# Reading a minibinder interface on a bacterial DNA-binding protein

The target is a bacterial DNA-binding protein encoded in a cluster with a Type I restriction-modification system, and the sequence used may be one domain of it. Its site is a largely hydrophobic helical surface bordered by loops and charged residues.

Target sequence: MLDVYATSIDYDPKTEQSLMVFKTIQNKMHWASHGETAAETIYRRVNSKKEHIGLTSFKGEIPTKKEVEIAKNYLAEDELNILNRMVTAFLEIAEIQALDRTPMYMADWIKQLDSFLKMTNKDILQHSGAVSHQKAIEKAHSEYKTYKEKIKNRITQVEKDFIKQIESKTKGLKQ

Starting minibinder, 63 residues: SAEEHLKSAFKRIVDFFRKNGHLDKNASYSGFFSKKDARFLFDLLVFLFRIVADDDEFEEALR

Backbone model:
Amino acid sequence: MLDVYATSIDYDPKTEQSLMVFKTIQNKMHWASHGETAAETIYRRVNSKKEHIGLTSFKGEIPTKKEVEIAKNYLAEDELNILNRMVTAFLEIAEIQALDRTPMYMADWIKQLDSFLKMTNKDILQHSGAVSHQKAIEKAHSEYKTYKEKIKNRITQVEKDFIKQIESKTKGLKQ
Amino acid sequence: SAEEHLKSAFKRIVDFFRKNGHLDKNASYSGFFSKKDARFLFDLLVFLFRIVADDDEFEEALR
């Protein structure tokens, strides 16, 4: 009953066709903005040897496992600004189409995006990229695990050094 | 800022869909859009926003 009402506008967001369209648009946006797909961005930039695993955006003091899976969190400020502006521009175009009550199929939105990218002299992604989503996520999790262990060891060493300092001062006070 | 413009645009678009009944289970749209096409467009716009927005920003924008 509740699930029927939740989808009362006859939508199934989990269809393979819908997911393919969304992923295609996401990758075209990333490619046009900074020359990588989302998966390529994660795969190429995640690195446990870098500060914060290579992330430029996260909450708190260290990145979470969820945050390492998100391509935008690896973008430099200028890259993210371009991506934000591209997404905003396309949202405005989509709003205009809705206001004009122009009927659009899913494939029409991909064509509209390509036309927008061509008009703004952006490179148009025409392949699925060099890195699968699964491969990118697997690497992100592996680098995250390595980084967490490194942080754990660093904190432990600080604790050990503090204890040694206290023990040294206590021994020095034994007259 | 680019982030503020994005949030404003998305909130405006969400309000457009609410006002026209595309998000209400009892509403029907008698214009050009089928319910399926209207829902697909909305989910596309949500997906676009989520390219750059995190969970907290998305929840705030839907409020």

The binder's first helix lies along target V87, L91 and E95, and its second covers target F22 and W109. Every verdict on binding here is computed from predicted structures, so neither structures nor outcomes are measured. Each mutant is made from, and compared with, the current lead, initially the starting design.

## The first helix and the surface around target P103

What does F32G+L45A do?

Result: Predicted affinity is far higher, and this mutant becomes the current lead. The binder gives up contact with target R101 at position 32 and most of its contact with L91 at position 45. Meanwhile, binder A9, F40 and L41 gain packing against target L91, Y11 and A98, respectively. Less bulk may let the helices settle closer, though neither edit can be credited alone.

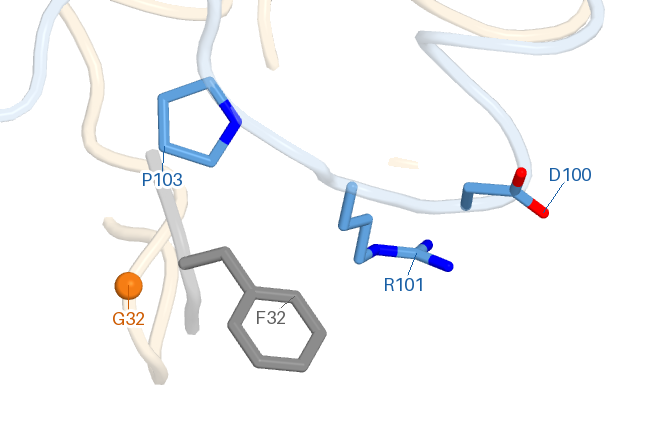
F32G beside target D100, R101 and P103, with the old side chain gray, the new one orange and target residues blue. Only one of the repeated predictions is pictured each time, with dashes for its possible hydrogen bonds; the description keeps to bonds found in a majority of the models.

How does E3K, a charge reversal early in the first helix, fare?

Result: The mutant is expected to be a stronger binder, and the edit is kept. Glutamate and lysine both merely graze target N84, so the contacts do not explain the gain.

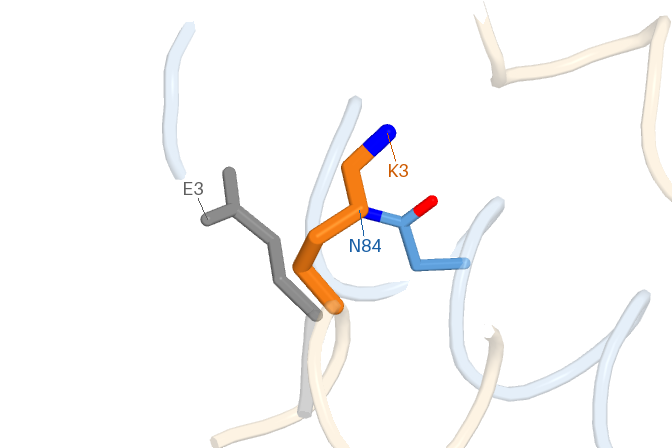
E3K beside target N84.

What follows from F33W+F47P?

Result: Predicted affinity is far lower, and both edits are dropped. Loop position 33 loses target R101 and T102, and position 47 loses target Q26. The binder shifts, and its F40 and L44 leave target F22. Proline may distort the second helix, but the larger tryptophan could also contribute.

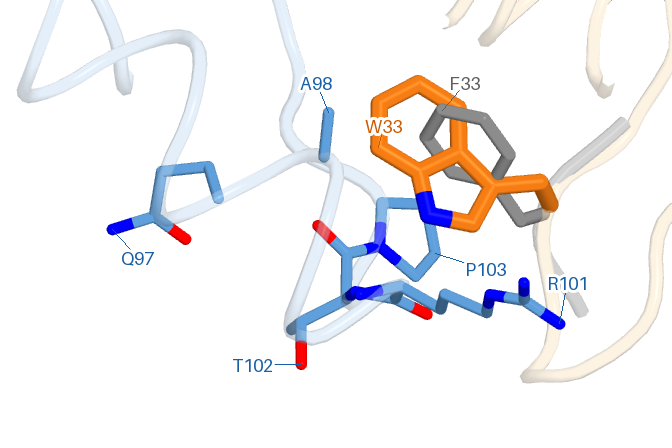
F33W near target A98, R101, T102 and P103.

What happens with D37N, in the second helix?

Result: A weaker binder is expected, so D37 stays. The aspartate hydrogen-bonds to target S8 and rests against I9 and P103, whereas asparagine only brushes P103. Their similar size suggests that charge or hydrogen bonding makes the difference.

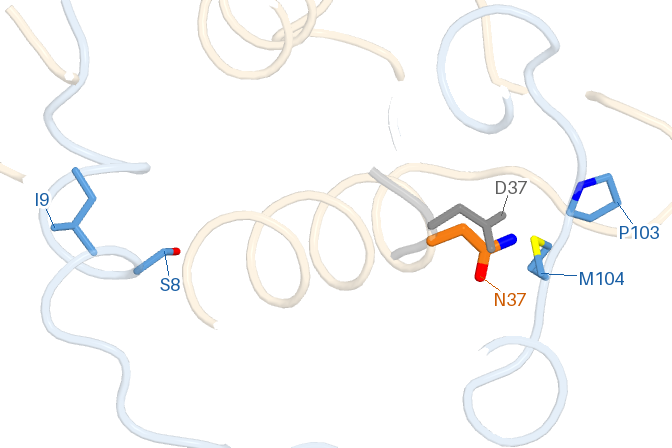
D37N among target S8, I9, P103 and M104.

And with I13F+D37S?

Result: Predicted affinity is lower, and the current lead stands. Binder F13 keeps target E95 but trades L91 for A94, while binder S37 scarcely reaches target S8 and P103. Binder V52 also loses target V87. Either edit could be responsible.

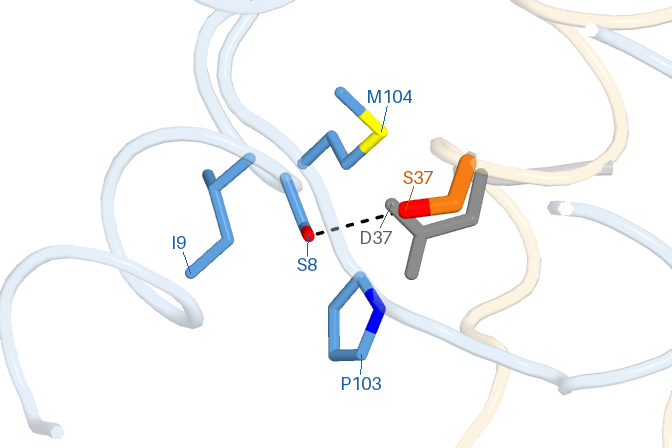
D37S among target S8, I9, P103 and M104.

## Around target K59 and R101

What is the effect of D54L, in the loop before the third helix?

Result: This mutant is expected to be a far weaker binder and is set aside. Leucine cannot form the aspartate's salt bridge to target K59, a plausible cause. However, the complex is not modelled with confidence, so its new contacts are unknown.

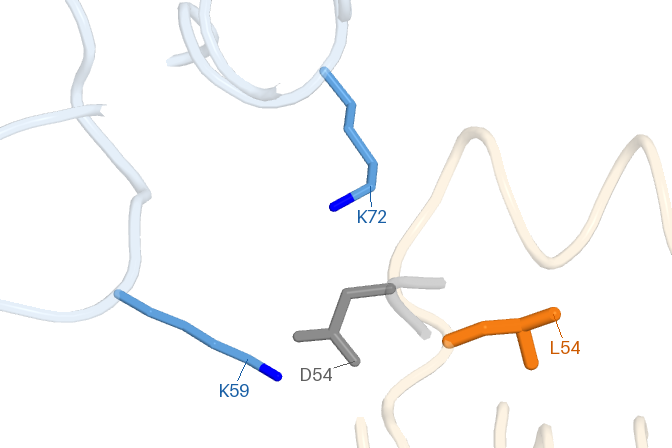
D54L near target K59 and K72.

How does H22W, in the loop after the first helix, compare?

Result: Predicted affinity is higher, and H22W joins the current lead. Histidine has no consistent partner, but tryptophan lies against target R101, and binder L48 gains contact with target M29. A broad aromatic ring suits arginine's flat, charged group, which may explain the benefit.

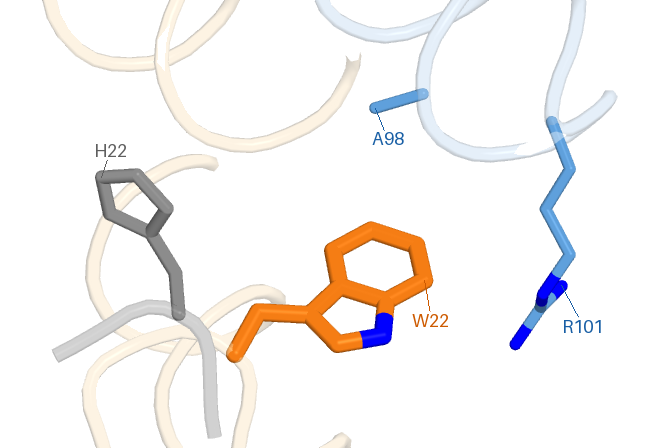
H22W beside target A98 and R101.

What about N20W+D56W?

Result: The pair lowers predicted affinity and is dropped. Binder position 20 loses its hydrogen bond to target R101, and position 56 exchanges a salt bridge with target K59 for simple packing. Binder D54 loses its bridge too. The rings apparently fail to make up for these polar interactions.

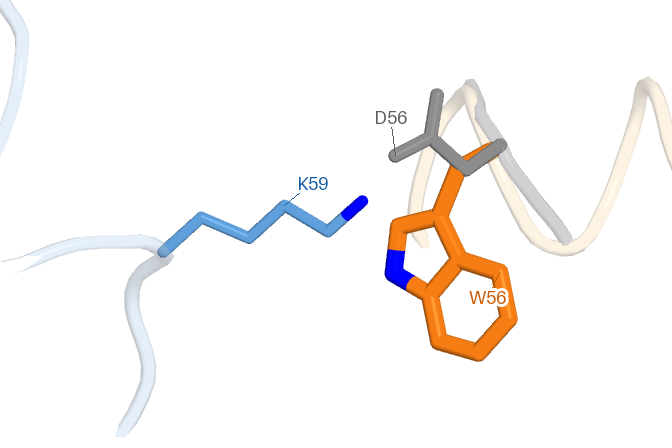
D56W beside target K59.

## The second and third helices

What does F33S+F40G change?

Result: A weaker binder is expected, and neither edit is kept. Binder F40 nestles among target I9, Y11, F22, M106 and W109, while glycine only skims T7 and Y11. Position 33 also lets go of target R101 and T102. Lost aromatic packing is the likely cost, though each ring's share is unclear.

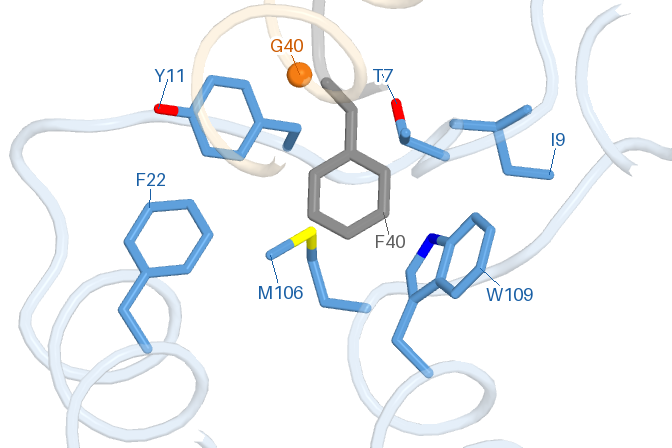
F40G among target I9, Y11, F22, M106 and W109.

Where does F58L, in the third helix, leave the design?

Result: Predicted affinity is about the same, and the current lead keeps F58. Neither side chain has a lasting contact with the target, which fits the outcome.

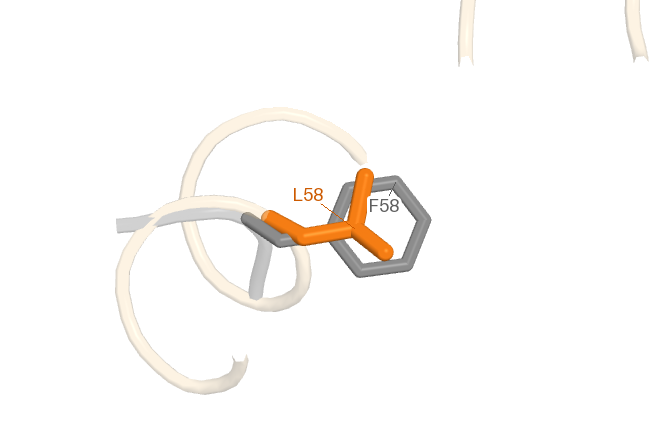
F58L, with no target residue close enough to be drawn.

What comes of A45G?

Result: Predicted affinity is lower, so alanine stays. Both residues hardly meet target L91, but binder L48 and V52 lose target M29 and V87, respectively. Glycine's flexibility may loosen the second helix and so disturb contacts farther along it.

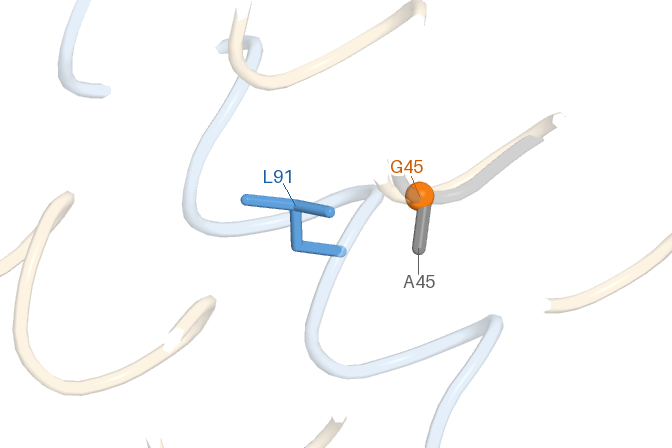
A45G beside target L91.

How does D37T fare?

Result: The mutant is expected to be a weaker binder and is not kept. Packing against target I9 and P103 gives way to glancing contacts, and binder L48 loses target M29. As with asparagine and serine, a neutral side chain seems to sit less well here than aspartate.

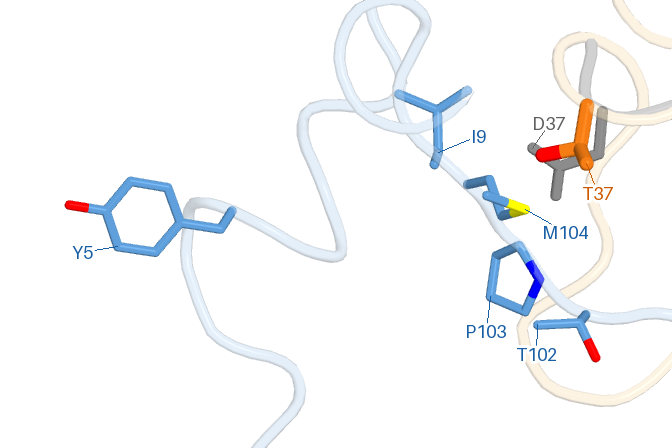
D37T near target I9, T102, P103 and M104.

## Along target L91, E92 and E95

What does I13R do in the first helix?

Result: Predicted affinity is far lower, and I13 stays. Arginine still meets target L91 and forms salt bridges with E92 and E95. Yet binder R12 loses its bridge to target E95, and binder A9 and F33 lose target L91 and T102. The new arginine may compete with its neighbor and unsettle the packing.

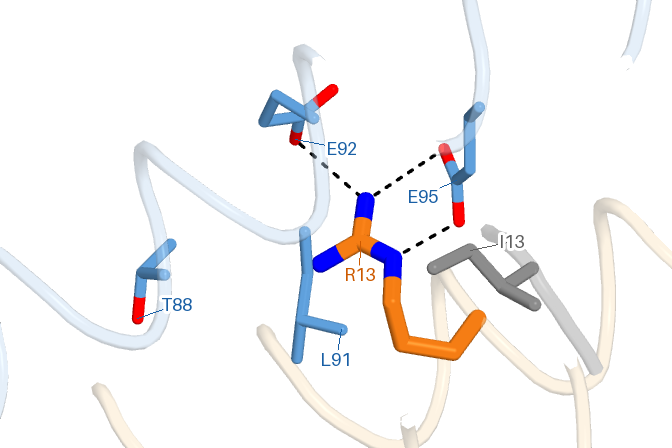
I13R near target T88, L91, E92 and E95.

What is the outcome of A9L+F47D?

Result: Predicted affinity is essentially unchanged, so the current lead remains. Binder L9 reaches target T88 and E92 as well as L91. Binder D47 keeps target F22, loses Q26 and forms a salt bridge with K14. The edits may each be neutral or may offset one another.

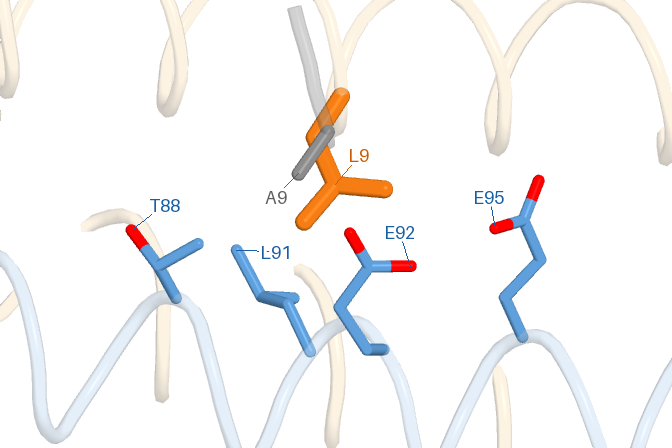
A9L near target T88, L91, E92 and E95.

## The central surface and its bordering loops

What happens with D54W?

Result: A far weaker binder is expected, and the edit is dropped. Tryptophan lies against target S57, F58, K59 and E67, but the salt bridge to K59 is gone. Together with D54L, this suggests that negative charge matters more here than contact area.

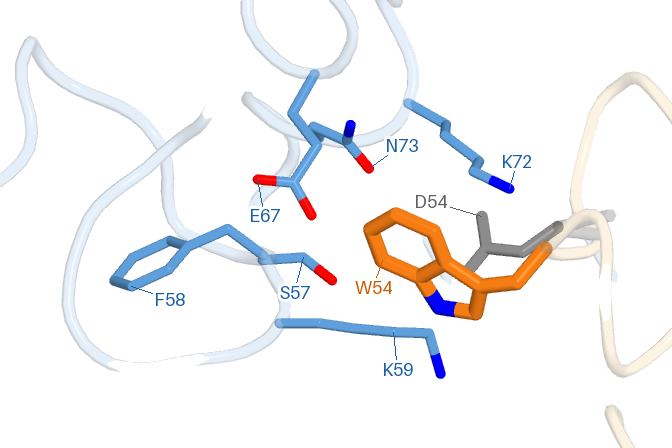
D54W among target S57, F58, K59 and E67.

How does L6P+F40Y compare?

Result: Predicted affinity is about level, and the pair is not adopted. The binder shifts, its position 6 moves from target V87 to N84, and its Y40 holds none of the phenylalanine's contacts steadily. Binder A2 also loses target R85. The contacts do not explain why these losses are tolerated.

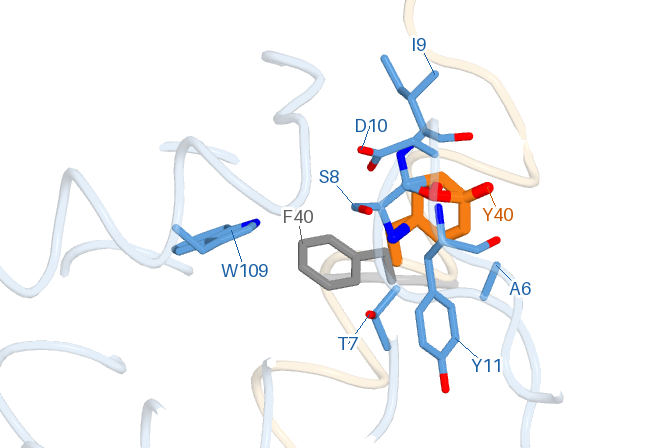
F40Y near target I9, Y11 and W109.

What follows from L48H+D56L?

Result: Predicted affinity is far lower, and both edits are discarded. In the current lead, L48 sits against target M29, F90 and L91, and binder D56 pairs with target K59. A polar ring in a hydrophobic patch and a lost charge could both hurt, but the mutant cannot be placed reliably enough to tell.

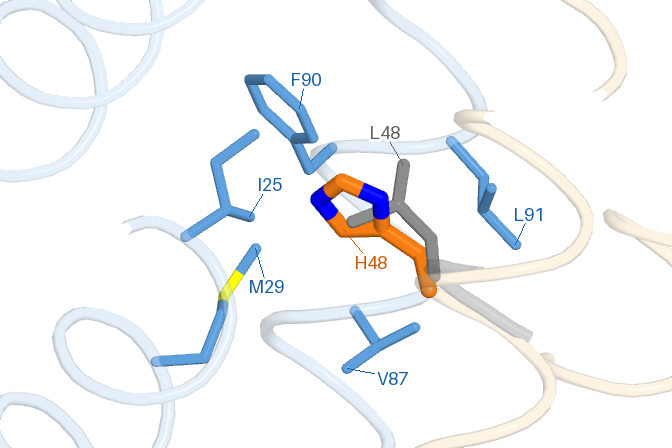
L48H near target M29, V87, F90 and L91.

What does S34L+I51W do?

Result: This mutant is expected to be a far weaker binder and is not kept. Binder position 34 loses a faint contact with target I9, while position 51 adds target M29 and H30. However, binder V52 leaves target N84, and binder D55 and D56 lose their salt bridges to target K66 and K59. The large ring may push this end away, though its effect is not isolated.

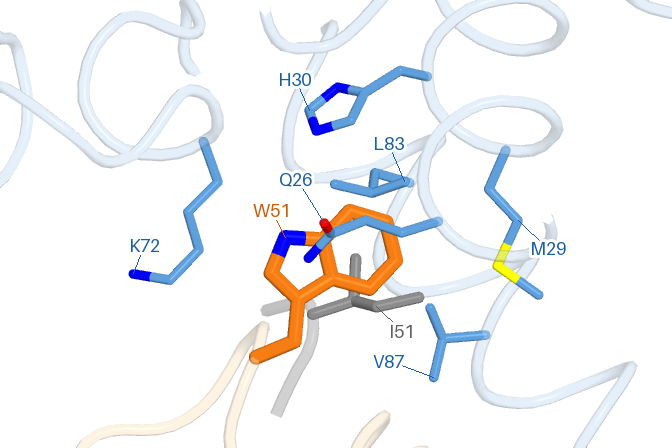
I51W among target Q26, M29, H30, L83 and V87.

## The whole interface

The best design carries E3K+H22W+F32G+L45A. Its interface is confidently modelled, and its predicted affinity is far higher than that of the start.

Final sequence: SAKEHLKSAFKRIVDFFRKNGWLDKNASYSGGFSKKDARFLFDLAVFLFRIVADDDEFEEALR

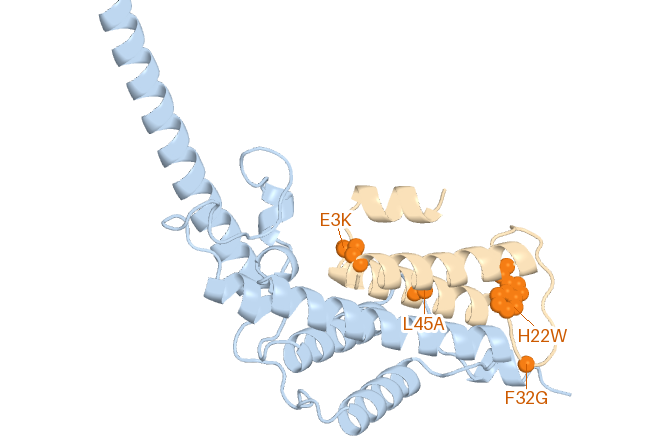
The final complex, with the target pale blue, the binder pale orange and side chains that differ from the start as orange spheres.

The predictions favor a hydrophobic binder face, with F40, L41, L44, F47, L48, I51 and V52 covering the surface around target F22, V87 and W109, and binder I13 against target L91. Much of this rests on contacts and paired edits, and mutants replacing F40 or F47 sometimes hold level. Small residues at binder positions 32 and 45 are favored as a pair, with alanine preferred over glycine at 45.

At the edges, the predictions favor tryptophan at binder position 22 against target R101, aspartate at 37 beside target I9 and P103, and, for unclear reasons, lysine at 3. They also favor acidic binder residues at 54 to 56 facing target K59 and K66, with the clearest evidence for D54. They argue against hydrophobic replacements at 54, arginine at 13 and, more tentatively, added bulk that gains contacts at the expense of existing salt bridges.